# Design review: a nanobody against a Clp ATPase C-terminal domain-containing protein

The target is a Clp ATPase C-terminal domain-containing protein from Actinomycetota.

Target sequence: MESDALVRILNEPKNALIKQYKKIFGFEDVNLEITDGALEAIATLALERRIGARGLRSILEEVLLEVMYEIPGRDDVISCVINEDVVLKTEPPKLILRGESGLAAS

Starting nanobody, numbered sequentially along the chain: QVQLVESGGGLVQAGGSLKVSCAASGRTFSWYNMAWFRQAPGKEREFVSGIEWDGSTYYADSVKGRFTISRDNTKNTVSLQMDSLKPEDTAVYYCAATPWGERRSRLEENPAYWGQGTQVTVSS

Predicted starting complex, target first:
């Protein structure tokens, strides 16, 4: 039923929302990864909150907006990974940083 | 942004105990690393204790065994229980924060967000 349908909506290759956020992070030279587990967690939350497919956007944006407040000004971040624990707010997004030498790629 | 407000400061006799608390107004407090700093009159601000988003704790040598940092992610608070207080613990105590993903040294040396401070005075 609805969980599978909601996950399919998020996974659509034509899903402009996820692609749009990946491009926004790309302007900051950050690779945004959203795992399959994260998509399932988002779908589950939308079902629990009884907000359906429209709520998928709200849940995803709730997570990403917090990240976007902290990424600008961080030239040491290479990748940002959103998994199921991030969606459930039990862990923060995983940030992959430039190497231990502290050298920034330019 | 994260806003931090300290409370619980006051006057206490040497050997006594006091608990200071920091309320964070923010959406995702559980993602932030938190710390306490203190500044005595005429001295530089110094790191006291830190607690990471995952609960890992650290202490300056001068307070180890006497102070305990804790956090409550449901109330968006971080607390510092101060036991066996000494006159040299007299200072303004500041709550501070860094986002997740920052190195521990950033939390100890130059955190991103600061509260206004609460005065702790230990009389002899």

All structures and effects on binding here are computed predictions, not measurements.

## Step 1: Y32G+G101A

Given Y32G+G101A, predicted binding drops sharply, and the variant cannot be placed reliably. Binder Y32 hydrogen-bonds to target E66 and E70, which a glycine has no side chain to do, while G101 only grazes target R74, L95 and L97. Losing the tyrosine is the likelier cause, though neither swap is isolated.

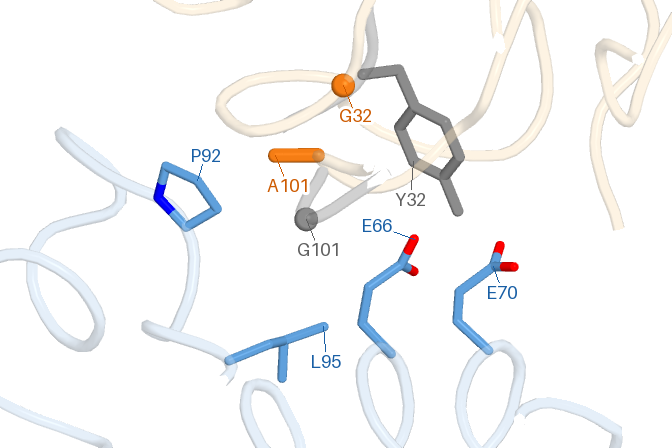
Y32G+G101A on the parent's pose, with old side chains gray, new ones orange and target E66, E70, P92 and L95 blue. Only one of the repeated predictions is pictured each time, with dashes for its possible hydrogen bonds; some don't hold up in repeat predictions, and the text doesn't count them.

## Step 2: T98N

T98N is predicted to be affinity-neutral. Neither threonine nor asparagine at this CDR3 position holds a contact with the target, and the starting design remains the parent sequence.

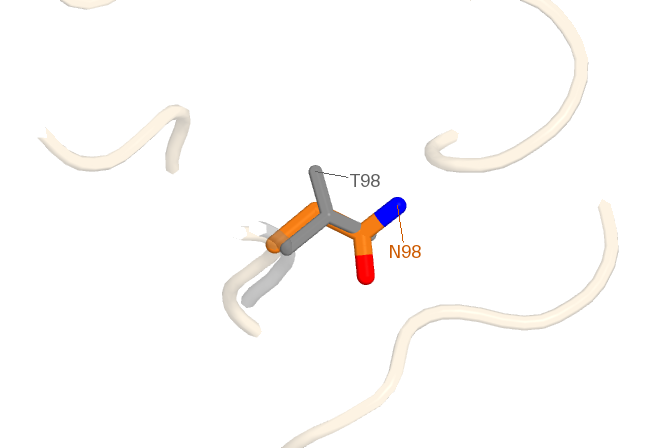
T98N, with no target residue near enough to draw.

## Step 3: W53I

The W53I variant is modelled to bind less tightly than the parent sequence. In CDR2, W53 rests against target E91 and P92. Isoleucine probably covers this loop less well than a broad indole ring, but the variant's pose is too uncertain to confirm that.

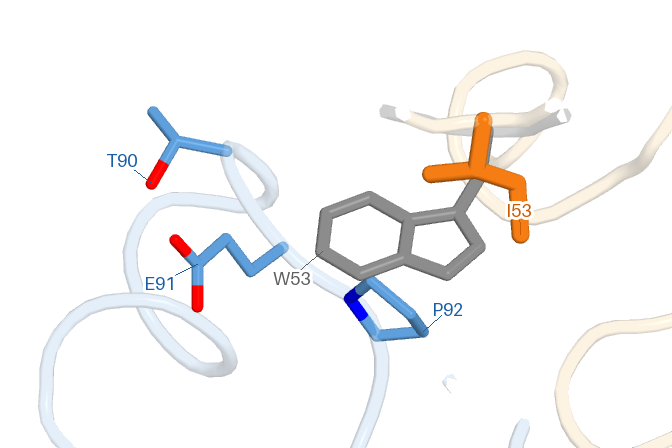
W53I beside target T90, E91 and P92.

## Step 4: G101F+S105D

With G101F+S105D, binding is expected to increase. Where glycine hardly reached the target, F101 lies against target E70, R74 and L95, while position 105 makes no lasting contact before or after. Binder Y113 gains packing on target E70, and binder T28, S30 and W31 give up some contacts.

A ring covering the leucine and the aliphatic stems of the charged residues plausibly explains the gain, although D105 may contribute. Both swaps enter the parent sequence.

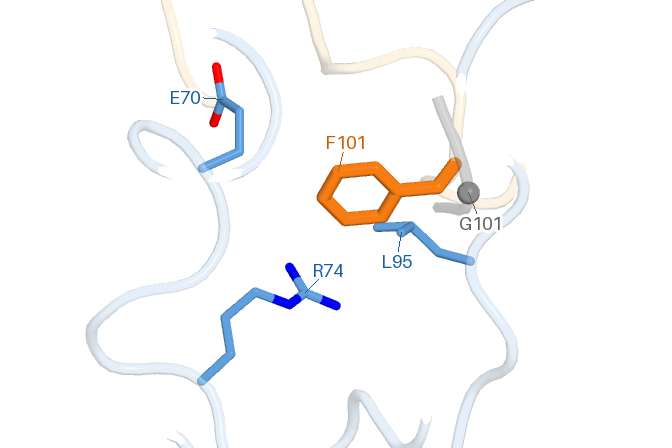
G101F beside target E70, R74 and L95.

## Step 5: N33S+P99V

N33S+P99V likely makes a looser binder. Position 33 stays out of contact, and V99 meets target E70 as proline did. Binder Y113 loses its packing on that glutamate, which may outweigh a new contact between binder W53 and target E91. The pair is dropped.

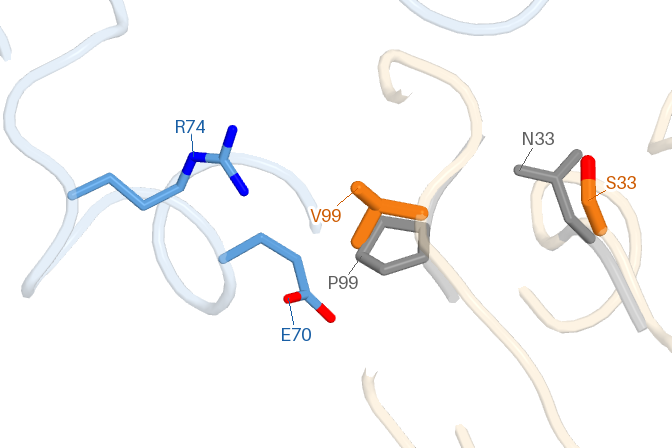
N33S+P99V with target E70 and R74.

## Step 6: T98N

Given T98N on the updated parent sequence, predicted binding stays level. Residue 98 again has no stable target partner, and an added contact from binder W53 to target E91 brings no clear benefit. The swap is not kept.

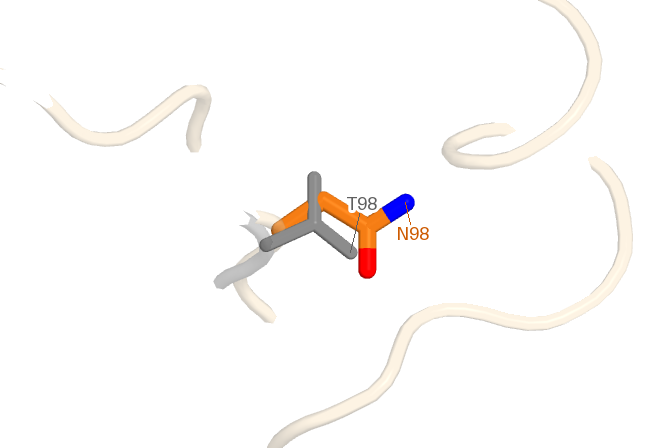
T98N, with no target residue in drawing range.

## Step 7: P99R+Y113K

P99R+Y113K is predicted to be strongly affinity-reducing, leaving no dependable pose. Binder P99 and Y113 both sit against target E70, and the tyrosine also hydrogen-bonds to it. Positive charges might seem natural partners for a glutamate, but the result suggests that long, flexible side chains cannot replace this close fit.

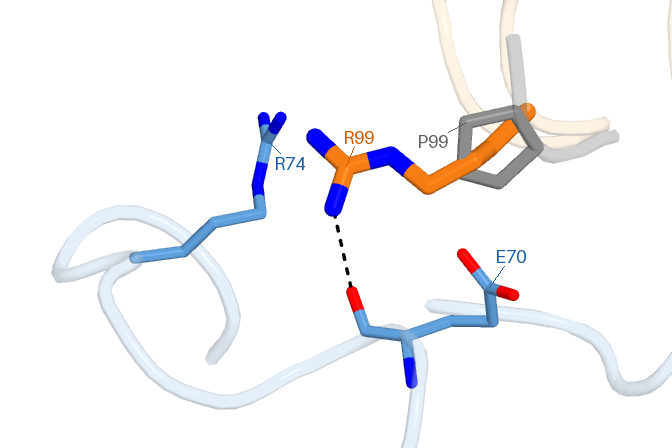
P99R beside target E70 and R74.

## Step 8: N33S+P99V+E108I

The N33S+P99V+E108I variant is computed to bind less tightly than the parent sequence. As in step 5, V99 keeps its contact with target E70 while binder Y113 loses its packing there. Positions 33 and 108 stay off the interface, and extra packing by binder T28 and W53 does not rescue the combination.

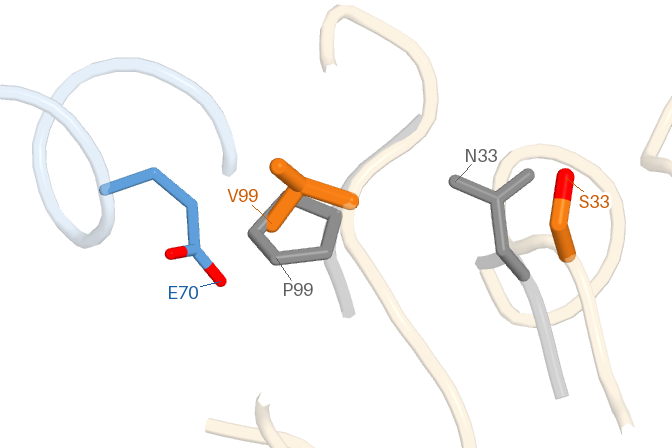
N33S+P99V with target E70.

## Step 9: T28V

With T28V, binding is expected to stay level. Threonine only brushes target E66, whereas V28 packs against it and adds a backbone hydrogen bond. Binder W31 also reaches target V63. These added contacts do not translate into a gain, and the parent sequence stands.

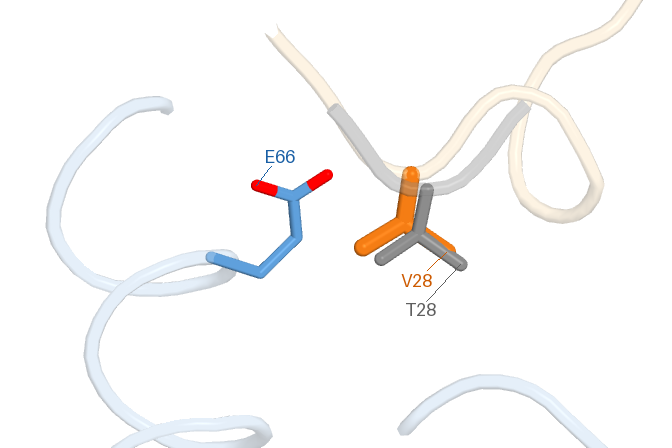
T28V beside target E66.

## Step 10: W53V+W100V+F101M

W53V+W100V+F101M likely makes a much looser binder, with no trustworthy placement. In the parent sequence, W100 bridges the target's helix at E66 and V67 and its loop at P92 and P93, hydrogen-bonding to the P93 backbone. W53 meets target P92, and F101 covers target E70, R74 and L95. Removing these rings together probably strips away too much packing surface.

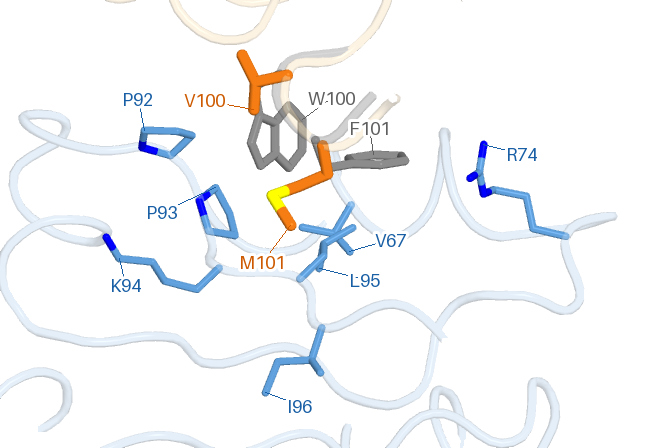
W100V+F101M on the parent's pose, near target V67, R74, P92, P93 and L95.

## Step 11: W31V+W53M+W100F

Given W31V+W53M+W100F, predicted binding falls steeply and no clear pose emerges. These binder tryptophans converge on target P92, with W31 and W100 also covering target E66 and P93. Proline rings stack well on indoles, so smaller hydrophobic groups may be poor substitutes. Phenylalanine also lacks the indole NH, the likely donor to the target's P93 backbone.

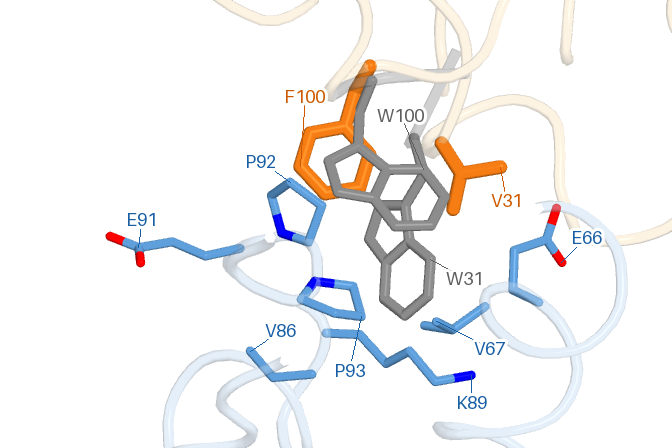
W31V+W100F on the parent's pose, near target E66, V67, E91, P92 and P93.

## Step 12: N33S

N33S alone is predicted to be affinity-enhancing and joins the parent sequence. Residue 33 holds no target contact either way, so the effect is presumably indirect. Binder W31 and W53 gain packing on target E91, and binder S30 gains a hydrogen bond to target E66. Binder R27 lets go of E66, and binder Y32 loses its hydrogen bond there.

The smaller side chain may let CDR1 settle differently. The result also points to P99V as the liability in step 5.

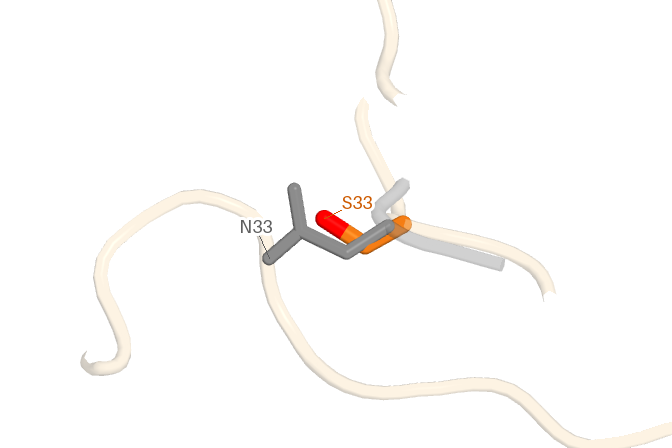
N33S, with no target residue close enough to show.

## Step 13: R27H+S30L

The R27H+S30L variant is modelled to bind less tightly than the parent sequence. H27 still rests on target Y69 but lacks arginine's salt bridge to target E70. L30 only skims target E66 and K89, without serine's hydrogen bond to E66. Either lost polar contact could matter on this acidic helix.

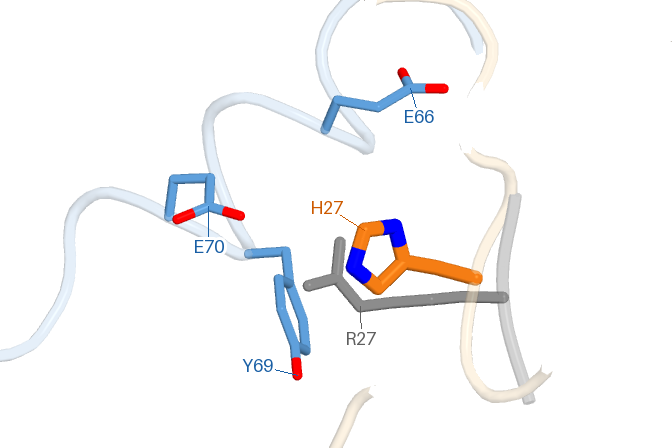
R27H beside target E66, Y69 and E70.

## Step 14: G26V+R27H+R106I

With G26V+R27H+R106I, binding is expected to decrease greatly, and the pose becomes unreliable. Removing binder R106 should ease repulsion from target R74, but the R27 salt bridge to target E70 is presumably lost too. Binder G26 has no stable target contact, though valine there might strain the backbone. The individual effects cannot be separated.

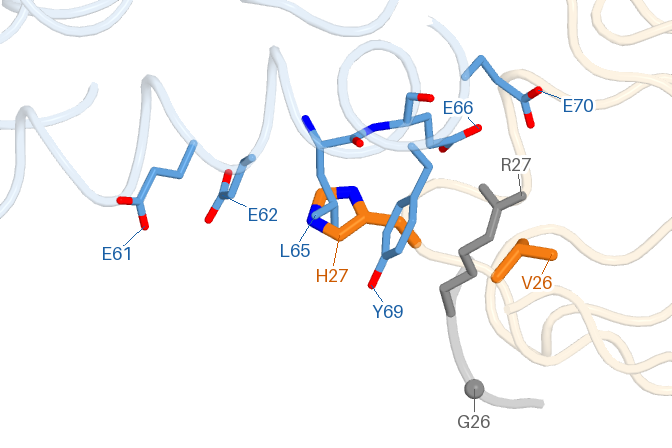
G26V+R27H on the parent's pose, near target E62, L65, E66, Y69 and E70.

## Step 15: T28S+W100Y

T28S+W100Y likely makes a far looser binder. S28 preserves the hydrogen bond to target E66. Y100 keeps target P92, P93 and the backbone hydrogen bond, but no longer packs against E66 and V67. The pose shifts, and binder S30, W31 and W53 lose contacts, although W31 gains a hydrogen bond to target E66. Tyrosine appears too narrow to span helix and loop, though it is not tested alone.

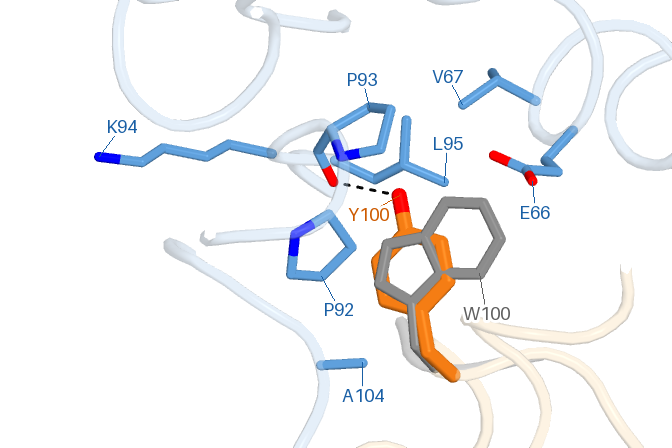
W100Y near target E66, V67, P92, P93 and L95.

## Step 16: E108I

Given E108I, predicted binding drops. Neither side chain engages the target, yet CDR1 rearranges: binder R27 and T28 gain contacts with target E66, S30 loses its own, and W31 leaves target K89 and E91. The contacts do not clearly explain the decline, and E108 stays.

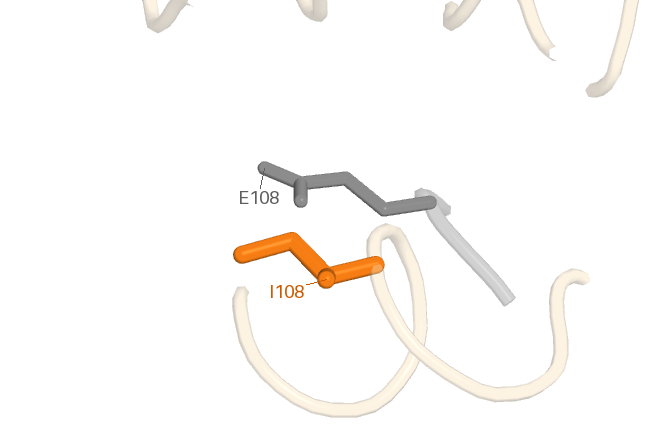
E108I, with no target residue near enough to appear.

## Step 17: F29L+T98N+P99V

F29L+T98N+P99V is predicted to be affinity-enhancing and becomes the parent sequence. Like the residues they replace, L29 grazes target E66, N98 has no steady partner and V99 lies against target E70. Binder T28 and S30 lose hydrogen bonds to target E66, and binder W31 loses target P93.

The contacts do not account for the gain. Since this is the step 5 variant plus F29L+T98N, the effect of valine may depend on how the surrounding loops are supported.

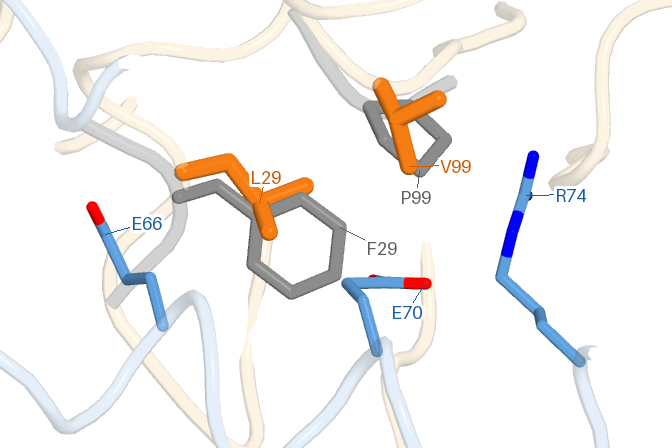
F29L+P99V with target E66, E70 and R74.

## Step 18: F101I+E102Y+E108R

The F101I+E102Y+E108R variant is computed to bind far less tightly than the parent sequence and has no credible pose. It removes both the F101 ring covering target E70, R74, L95 and L97 and the E102 charge paired with R74. Those losses probably outweigh any relief of repulsion from target D76. Binder position 108, previously out of contact, may also contribute, as step 16 suggests.

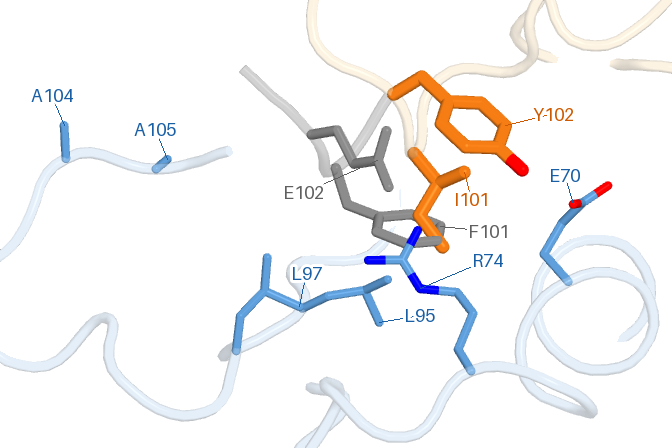
F101I+E102Y near target E70, R74, L95 and L97.

## The resulting design

The best design comes from step 17. It carries F29L+N33S+T98N+P99V+G101F+S105D and is predicted to bind far better than the start, with moderate confidence in its interface.

Final sequence: QVQLVESGGGLVQAGGSLKVSCAASGRTLSWYSMAWFRQAPGKEREFVSGIEWDGSTYYADSVKGRFTISRDNTKNTVSLQMDSLKPEDTAVYYCAANVWFERRDRLEENPAYWGQGTQVTVSS

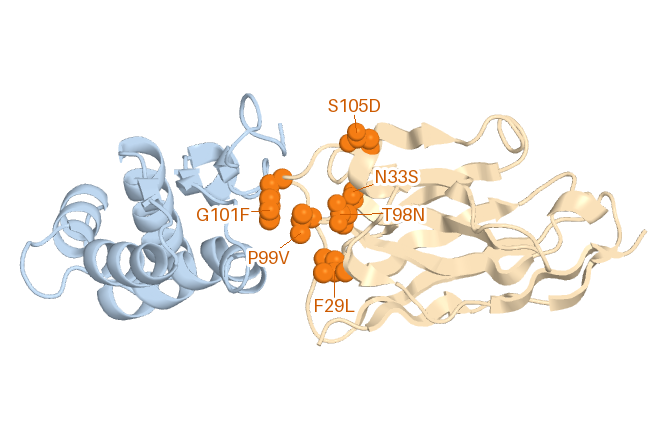
The final complex, with the target pale blue, the binder pale orange and side chains that differ from the start as orange spheres.

## What this target wants

The predictions favor broad aromatic side chains between the target's acidic helix and its proline loop. Binder W100 spans the two and hydrogen-bonds to the target's P93 backbone, while W31 and W53 cover target E91 and P92. Binder F101 extends the packing to target L95 and L97, and acidic E102 pairs with target R74.

Around target E70, they favor hydrogen-bonding tyrosines at binder positions 32 and 113, arginine at 27 and a compact residue at 99, with valine succeeding only alongside F29L+T98N. Away from the interface, binder S33 is preferred to asparagine and E108 to isoleucine.

They argue against shrinking the aromatics or placing long positive side chains at binder 99 and 113, although most of that evidence comes from combined swaps. Extra CDR1 contacts with target E66 are not in themselves a sign of better predicted binding.